The target is the insertion element IS150 protein InsJ-like helix-turn-helix domain-containing protein from Penicillium.

Target sequence, possibly a single domain: MARNAVDIKARIIVLALKANGSSQAEIIELTGLSKSTIKRICARAVRQGFDPEKRPIEISDSHLVEGTSADEASPKKQQNPVEPKPEHDSE

Starting antibody Fv, with heavy and light chains each numbered sequentially: VH: EVQLQQSGTVLARPGTSVKMSCKASGYTLDSYGIHWVKQRPGQGLEWIGSIYIGWDEANYKQKFKGKAKLTAVTSASTAYMEVNSLTNEDSAVYYCTRADGDIPAAYWGQGTLVTVSA VL: DIQMTQTTSSLSASLGDRVTIGCRASQDIKNSLNWYQQKPDGAVRLLIYYVSNLASGVPSRFSGSGSGTHFSLTISNLEQEDIGTYFCHQRVNILSTFGSGTKLEIK

Here is the predicted structure of the unmutated complex.
């Protein structure tokens, strides 16, 4: 599934600004990204081990991964897939 | 000065839930992490997870996913942890902590004792 | 998860002694090693961060050393107030872990 990813440089900028204490509104203004996109970038990075409190700030390739199937944030509405049917998912 | 004040002792029955609080004072920073640590009687310290105030995003140690739920109310400077489906193994003191910049767990709350018994 | 091992679970020493508490990490954590003291009443405080930096208000008789996977906390000139349990802690990433603790008693 090919999805236009937010530019990797923009994702790095979001993480660095957030880790440095920038507000949501400031990050929106500086990057032009939506609130939901910023939240998604940050949540995925944290789940992949990004440490907002680490100094100097460390960002690795794993922190910059775009929505993989391993991301089960909303299993019932899984965007990637390939919908299973009712088996484990009871719904 | 930074202070973390935690809610009082809880006596709970198995199968119920408990929600405890950690009120932060002495700082005005917009974004900070509140981390939670569990200590069973006579045992060591175990990291549960963290929530970043202002992001509403939490991260959990795998064994606590679905067991603990971290939330926060930014306007009240208060973080919360709810532990569900209580069993005797959830009887513990629970601490909240905050970093000082990149210095981890520089500030500790006094702990909340949770006792689960039939 | 990175496992932190404190082989000695309890230690008994006399006032004025020098004691050393060890800590081993299951993988290289470079200098991301901290030490915490838990008093008998349950209160926990930071003693040392990043291996060897003394936290504010901590007496200079506390010191830390090590790197990579082997670390130690040394208390020189042991005092009564040093009774408690000492935990090492790694914070390489968000999923931090603590050692099992070393309880220090004065005989």
């Amino acid at each position: 599934m090919a999805r236009n990813a937010v530019d990797i440089k923009a994702r790095i900028i979001v993480l660095a600004l957030k880790a440095n204490g920038s507000s949501q509104a400031e990050i929106i203004e500086l990057t032009g990204l939506s609130k939901s996109t910023i939240k998604r970038i940050c949540a995925r990075a944290v789940r992949q081990g990004f440490d907002p409190e680490k100094r100097p700030i460390e960002i690795s390739d794993s922190h910059l991964v775009e929505g993989t199937s391993a991301d089960e944030a909303s299993p019932k509405k899984q965007q990637n897939p390939v919908e299973p049917k009712p088996e484990h998912d009871s719904e | 000065e930074v202070q973390l004040q935690q809610s009082g002792t809880v006596l709970a029955r198995p199968g119920t839930s408990v929600k405890m609080s950690c009120k932060a004072s002495g700082y005005t920073l917009d974004s900070y992490g509140i981390h939670w640590v569990k200590q069973r009687p006579g045992q060591g310290l175990e990291w549960i997870g963290s929530i970043y105030i202002g992001w509403d995003e939490a991260n959990y140690k795998q064994k606590f996913k679905g067991k603990a739920k971290l939330t926060a109310v930014t306007s009240a400077s208060t973080a919360y942890m709810e532990v569900n489906s209580l069993t005797n193994e959830d009887s513990a003191v629970y601490y909240c902590t905050r970093a000082d910049g990149d210095i981890p767990a520089a500030y500790w709350g006094q702990g909340t004792l949770v006792t689960v018994s039939a | 998860d990175i496992q932190m091992t404190q082989t000695t679970s309890s230690l008994s020493a006399s006032l004025g002694d020098r004691v050393t508490i060890g800590c081993r990490a299951s993988q290289d954590i470079k200098n991301s090693l901290n030490w915490y003291q838990q008093k008998p009443d349950g209160a926990v405080r930071l003693l040392i961060y990043y291996v060897s930096n003394l936290a504010s208000g901590v007496p200079s008789r506390f010191s830390g050393s090590g790197s990579g996977t082997h670390f130690s906390l040394t208390i020189s000139n042991l005092e009564q107030e040093d009774i408690g349990t000492y935990f090492c802690h790694q914070r390489v990433n968000i999923l931090s872990t603590f050692g099992s603790g070393t309880k220090l008693e004065i005989k």

All structures and outcomes here are computed predictions, and none has been measured in an experiment.

Problem: Round 1 makes heavy p.Trp55Phe, replacing a tryptophan that rests against target Lys18 and Cys42. What does this do to the interaction?

Solution: Nothing notable; the predicted interaction holds, and Trp55 stays. The binder resettles, with phenylalanine also reaching target Val46, Phe50 and Pro52. Either aromatic ring seems to suit this largely nonpolar patch.

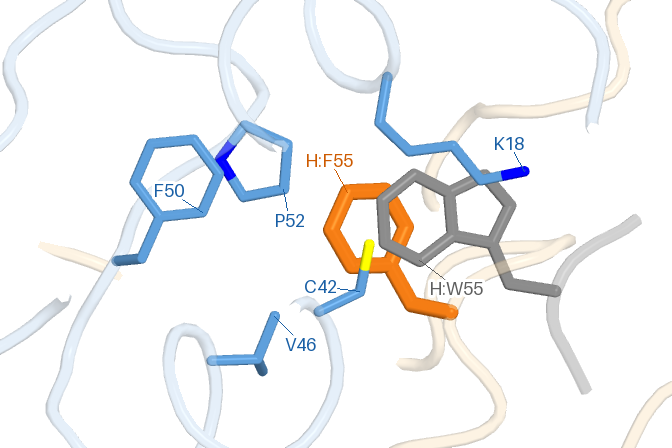
Heavy p.Trp55Phe is shown with the old side chain gray, the new one orange, and target Lys18, Cys42, Val46, Phe50 and Pro52 blue. Throughout, dashed lines are the polar contacts of just the one model drawn; some don't hold up in repeat predictions, and the text doesn't count them.

Problem: Round 2 combines heavy p.Tyr52Arg and p.Trp55Phe with light p.Ser32Arg and p.Tyr50Val. Heavy Tyr52 and Trp55 lie against target Pro52, Glu53, Lys18 and Cys42, while the light residues graze target Lys54 and Arg55. Which way, if any, does binding move?

Solution: Downward: predicted binding deteriorates, and the set is dropped. The variant cannot be placed reliably, so contacts offer no explanation.

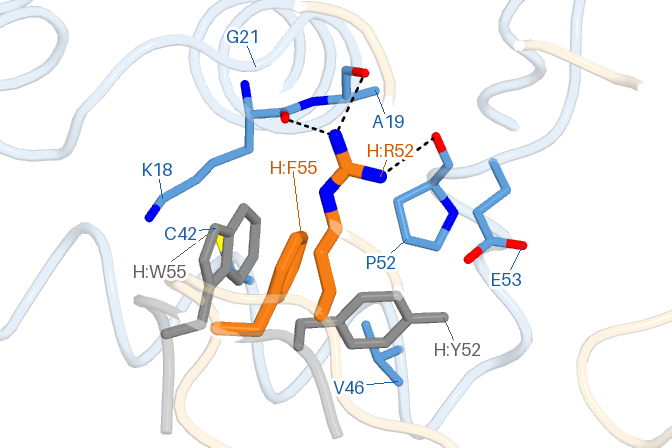
Heavy p.Trp55Phe and p.Tyr52Arg appear with target Lys18, Cys42, Pro52 and Glu53.

Problem: Round 3 pairs heavy p.Tyr52Ile with light p.Ile94Asp. The tyrosine contacts target Pro52 and Glu53, and the isoleucine brushes target Val46 and Gly49 through Asp51. Is this a stronger binder?

Solution: No, it is predicted to be weaker and is discarded. Its placement is uncertain, though the new aspartate might repel target Asp51.

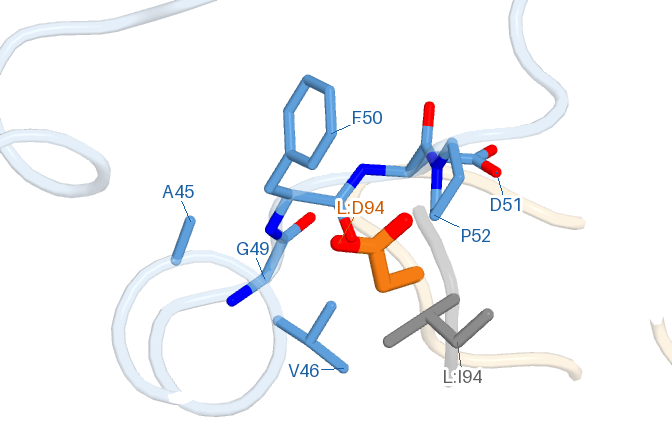
Light p.Ile94Asp is overlaid on the earlier pose near target Gly49 and Asp51.

Problem: Round 4 makes heavy p.Gly33Trp, at the edge of target Glu53, and light p.Ile94Arg, at the edge of target Gly49 and Asp51. What happens to the interaction?

Solution: It loosens in the model, and neither mutation stays. No dependable pose emerges; the larger side chains may crowd the interface.

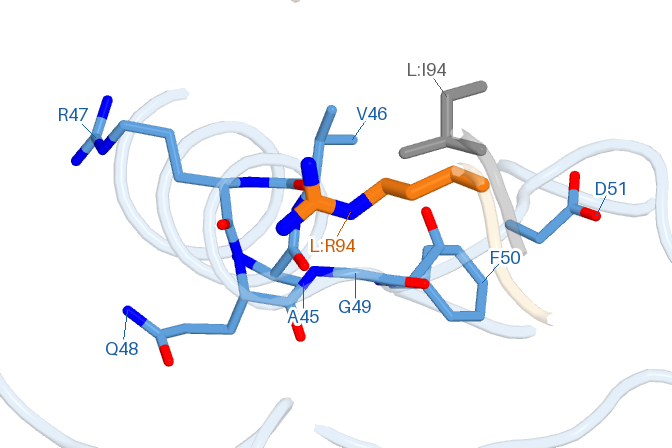
Light p.Ile94Arg is overlaid on the earlier pose near target Val46, Gly49 and Asp51.

Problem: Round 5 joins heavy p.Gly101Ser to light p.Tyr50Arg. The old residues skim target Glu53 and Arg55, respectively. In which direction does binding go?

Solution: Upward: predicted binding improves, making this the best design so far. Serine only grazes target Arg55, and the new arginine has no lasting partner. The gain may be indirect, since the repositioned heavy chain adds contacts with target Lys18, Gly21 and Gln24.

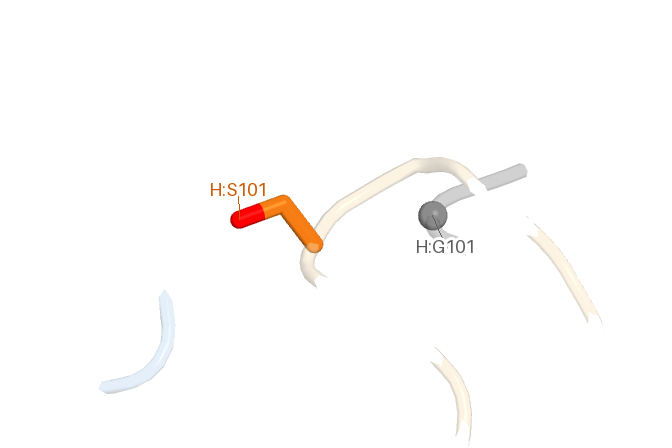
Heavy p.Gly101Ser has no target residue near enough to draw.

Problem: Round 6 makes heavy p.Asp30Glu, p.Tyr52Met, p.Asp56Ala and p.Glu57Leu. In order, the old residues hydrogen-bond to target Gln24 and Glu53 and form salt bridges with target Lys39 and Lys18. Is the variant stronger?

Solution: No, it is predicted to be much weaker and is set aside. Losing several polar partners together could be responsible, but no trustworthy pose supports this.

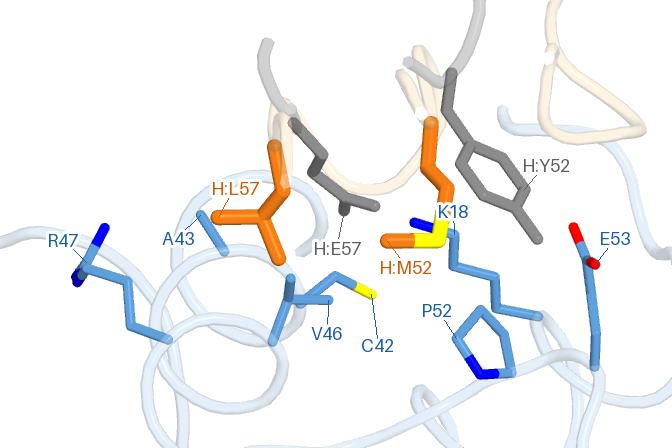
Heavy p.Glu57Leu and p.Tyr52Met are overlaid on the earlier pose near target Lys18, Val46 and Glu53.

Problem: Round 7 makes heavy p.Glu57Ala alone. The glutamate forms a salt bridge with target Lys18 and leans on target Cys42 and Val46. What does this do to the interaction?

Solution: It greatly tightens the modelled interaction and is kept. Alanine nestles against target Ala43 and Val46. The binder moves off target Ser23 and Gln24, and the backbones of heavy Gly33 and Gly54 hydrogen-bond to target Glu53 and Lys18. A small side chain probably fits this nonpolar helix face well enough to outweigh the lost salt bridge.

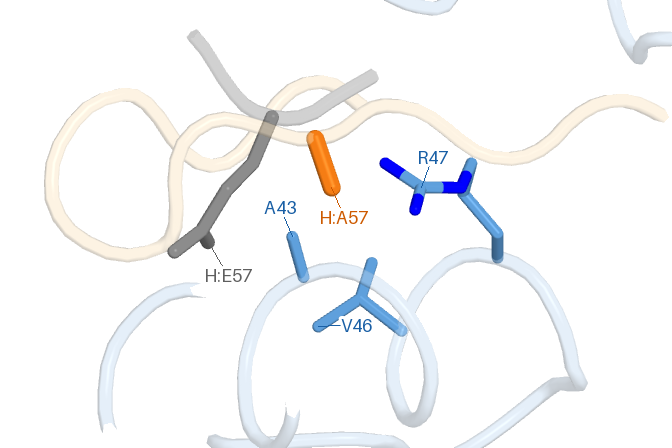
Heavy p.Glu57Ala appears beside target Ala43, Val46 and Arg47, with the old binder overlaid on the new pose.

Problem: Round 8 pairs heavy p.Ala99Asp with light p.Arg91His. The alanine just reaches target Glu53, and the arginine forms salt bridges with target Asp51 and Glu53. Which way does binding move?

Solution: Sharply downward in the prediction, so both are dropped. The salt bridges vanish, as does the hydrogen bond from heavy His35 to target Glu53. The new aspartate sits near that glutamate, so repulsion plausibly compounds the lost attraction.

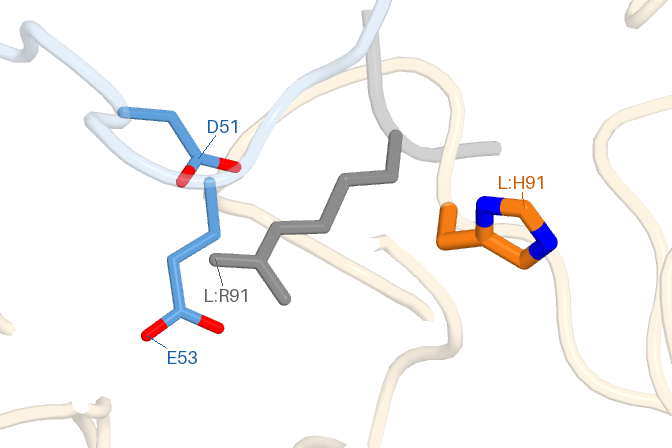
Light p.Arg91His appears with target Asp51 and Glu53.

Problem: Round 9 makes light p.Val92Ile, where valine has only glancing contact with target Lys54 and Glu58. Is this a stronger binder?

Solution: No, it is expected to bind about as well and is not adopted. Isoleucine makes the same faint contacts, so its extra carbon apparently adds little.

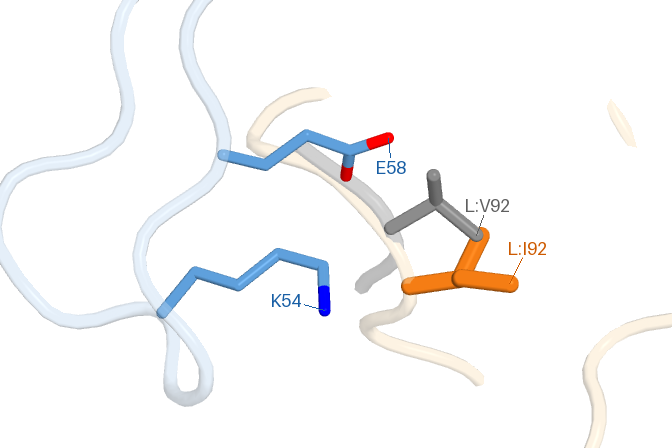
Light p.Val92Ile appears with target Lys54 and Glu58.

Problem: Round 10 combines heavy p.Gly33Ser, p.Tyr52Glu and p.Ala57Val with light p.Asn93Phe. Heavy Gly33 and Tyr52 hydrogen-bond to target Glu53 and Asp51, heavy Ala57 meets target Ala43 and Val46, and light Asn93 skims target Gly49 and Asp51. What happens to the interaction?

Solution: It is predicted to loosen greatly, and the set is discarded. The binding geometry is unresolved, but placing glutamate beside the target's acidic loop is one possible cause.

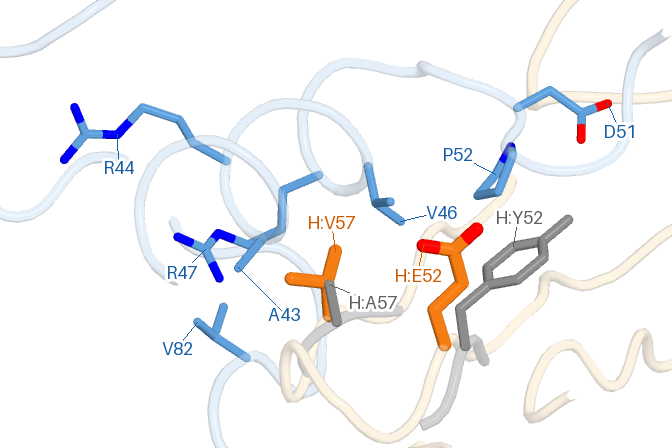
Heavy p.Tyr52Glu and p.Ala57Val are overlaid on the earlier pose near target Ala43, Val46 and Asp51.

Problem: Round 11 makes heavy p.Ala57Ser with light p.Arg91His, p.Asn93His and p.Ile94Leu. The alanine touches target Ala43 and Val46, the arginine pairs with target Asp51 and Glu53, and the other two border target Gly49 and Asp51. Does binding rise or fall?

Solution: Neither, by prediction, so the best design so far stands. Serine hydrogen-bonds to the backbone of target Ala43 and Arg47, and light His91 to target Asp51. These bonds may offset the lost salt bridges.

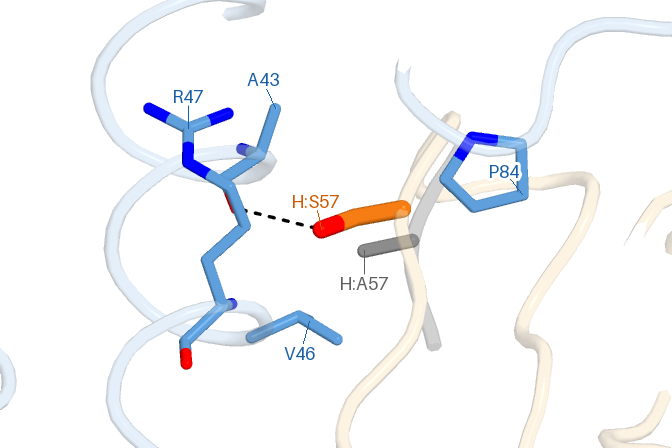
Heavy p.Ala57Ser appears with target Ala43, Val46 and Arg47.

Problem: Round 12 makes heavy p.Ser101Gly, reverting a serine that now has no consistent target contact. Is the variant stronger?

Solution: No, its computed binding is similar, and serine stays. Glycine merely brushes target Glu53, suggesting that this position contributes little here.

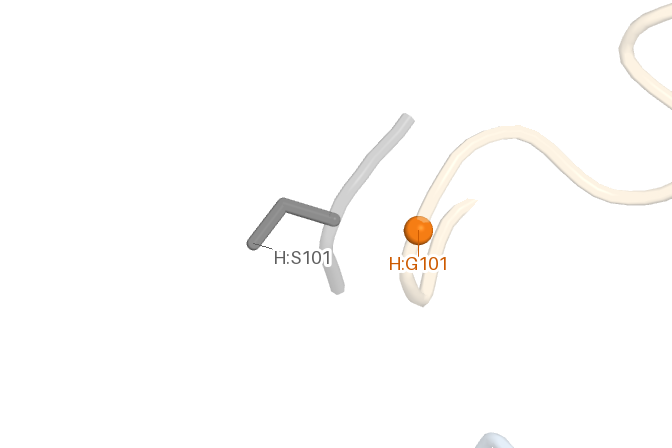
Heavy p.Ser101Gly is shown with no target residue in drawing range.

Problem: Round 13 makes heavy p.Asp56Arg, where aspartate lightly contacts target Ala43 and Arg47. What does this do to the interaction?

Solution: It loosens the predicted interaction severely and is rejected. Arginine lies against target Lys39, and heavy Asn59 loses its hydrogen bond to the backbone of target Arg47. Repulsion between arginine and lysine probably displaces the loop.

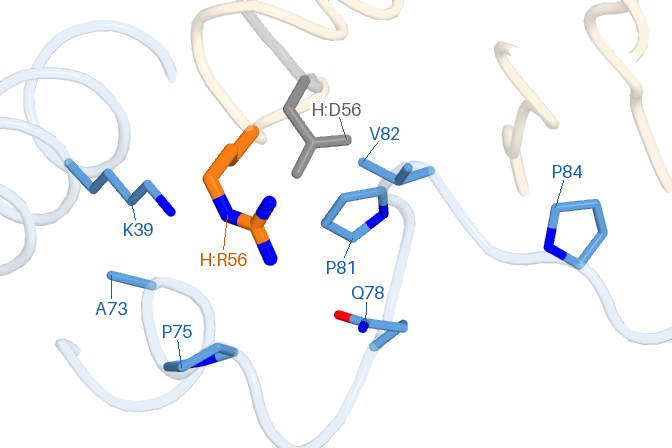
Heavy p.Asp56Arg appears with target Lys39, Val82 and Pro84.

Problem: Round 14 makes heavy p.Tyr52Leu. The tyrosine hydrogen-bonds to target Asp51 and covers target Pro52 and Glu53. Which way does binding go?

Solution: Steeply downward in the model, so tyrosine stays. Leucine touches target Val46 and Pro52 but loses both acidic residues. The site seems to favor a flat ring with a polar tip, consistent with the earlier losses in variants that replace it.

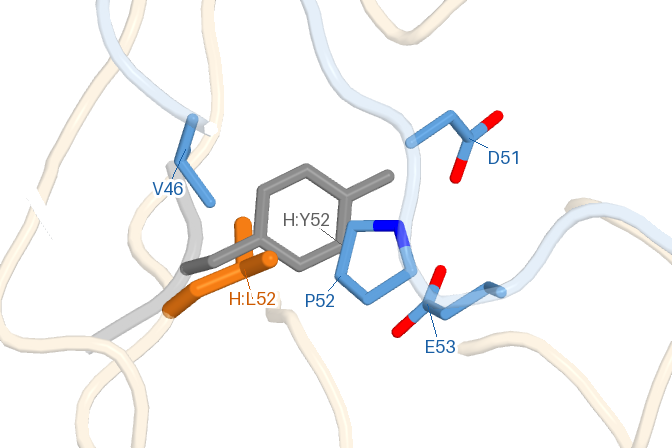
Heavy p.Tyr52Leu appears with target Val46, Asp51, Pro52 and Glu53.

Problem: Round 15 combines heavy p.Gly54Asp and p.Asn59His with light p.Arg91Lys and p.Val92Ile. The glycine hydrogen-bonds to target Lys18, and the asparagine to the backbone of target Val46 and Arg47. The arginine pairs with target Asp51 and Glu53, and the valine grazes target Lys54 and Glu58. Is this a stronger binder?

Solution: Yes, it is predicted to be stronger, and all four mutations carry forward. Heavy Asp54 adds a salt bridge to target Lys18, and heavy His59 preserves both backbone bonds. Light Lys91 bridges only to target Asp51, while the backbone of light Ile92 bonds to target Lys54. The new charge pair may help, but no mutation can be credited alone.

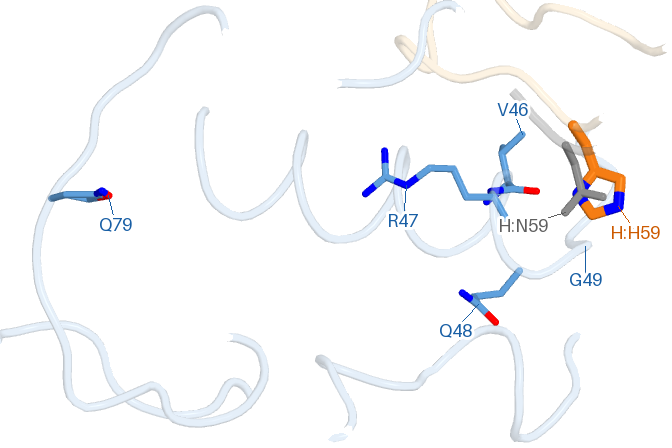
Heavy p.Asn59His appears with target Val46, Arg47 and Gly49.

Problem: Round 16 makes heavy p.Asp56His, where aspartate now hydrogen-bonds to target His88. What happens to the interaction?

Solution: It holds in the prediction, and aspartate remains. Histidine settles against target Lys39 and, being mostly uncharged, presumably escapes the repulsion that arginine meets.

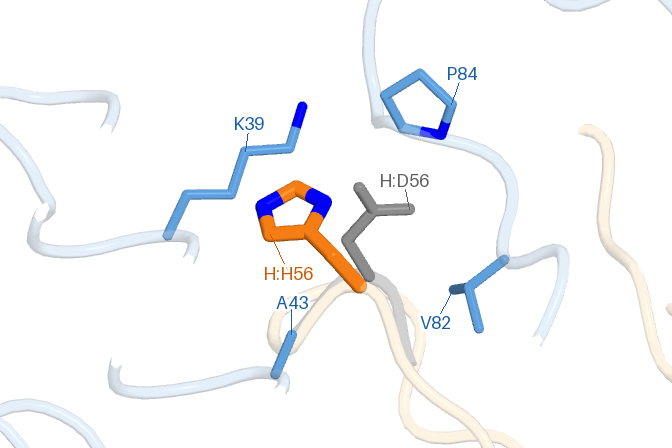
Heavy p.Asp56His appears beside target Lys39 and Ala43, with the old binder overlaid on the new pose.

Problem: Round 17 pairs heavy p.Ala58Ile with light p.Ile94Leu. The alanine skims target Val46 and Arg47, and light Ile94 rests on target Gly49 and Asp51. Which way does binding move?

Solution: Downward: modelled binding deteriorates, and neither is kept. Heavy Ile58 reaches target Glu87 and light Leu94 adds target Phe50, but heavy His59 loses its bond to target Arg47. Extra bulk next to that histidine may disturb it.

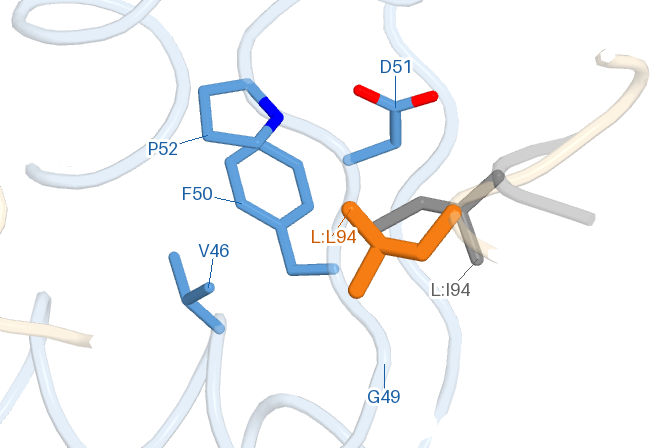
Light p.Ile94Leu appears with target Gly49, Phe50 and Asp51.

Problem: Round 18 makes light p.Ile94Gln, changing the same isoleucine against target Gly49 and Asp51. Is the variant stronger?

Solution: No, it is predicted to bind about as well and is not adopted. Glutamine keeps both contacts. Elsewhere, gains at target Asp51 and Gly49 appear to balance hydrogen bonds lost at target Val46 and Lys54.

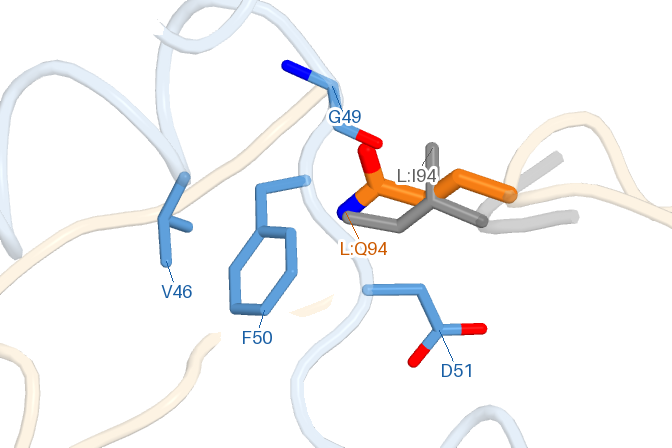
Light p.Ile94Gln appears with target Val46, Gly49, Phe50 and Asp51.

The best design overall comes from round 15 and is predicted to bind far better than the start. It carries heavy p.Gly54Asp, p.Glu57Ala, p.Asn59His and p.Gly101Ser, with light p.Tyr50Arg, p.Arg91Lys and p.Val92Ile.

Final sequence: VH: EVQLQQSGTVLARPGTSVKMSCKASGYTLDSYGIHWVKQRPGQGLEWIGSIYIDWDAAHYKQKFKGKAKLTAVTSASTAYMEVNSLTNEDSAVYYCTRADSDIPAAYWGQGTLVTVSA VL: DIQMTQTTSSLSASLGDRVTIGCRASQDIKNSLNWYQQKPDGAVRLLIYRVSNLASGVPSRFSGSGSGTHFSLTISNLEQEDIGTYFCHQKINILSTFGSGTKLEIK

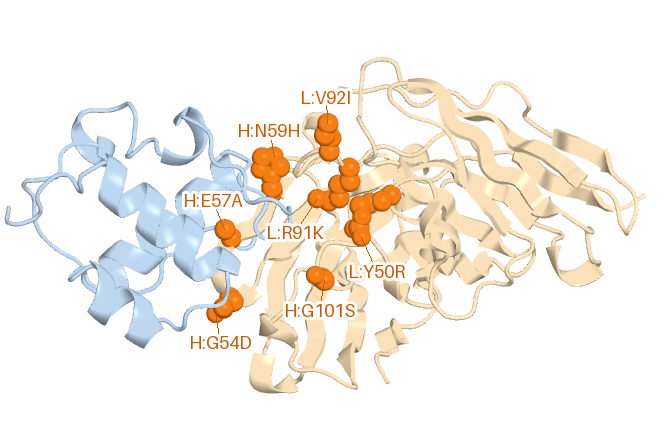
The final complex shows the target in pale blue, the binder in pale orange and the side chains changed from the start as orange spheres.

Against this target, the predictions favor an interface built around the heavy chain's second binding loop. They favor tyrosine at heavy 52 over target Pro52, an aromatic ring at heavy 55 in the nonpolar patch around target Cys42, and a small residue at heavy 57 against target Ala43 and Val46. Aspartate at heavy 54 complements target Lys18, and a hydrogen-bond donor at heavy 59 holds the target's backbone. The target's acidic Asp51 and Glu53 suit positive or hydrogen-bonding partners, supplied by light 91, heavy His35 and the backbone of heavy Gly33.

The predictions disfavor replacing heavy Tyr52 or putting a positive charge at heavy 56 near target Lys39. Less certainly, because those mutations come in combinations, they disfavor acids facing the acidic loop and added bulk at heavy 33 or 58.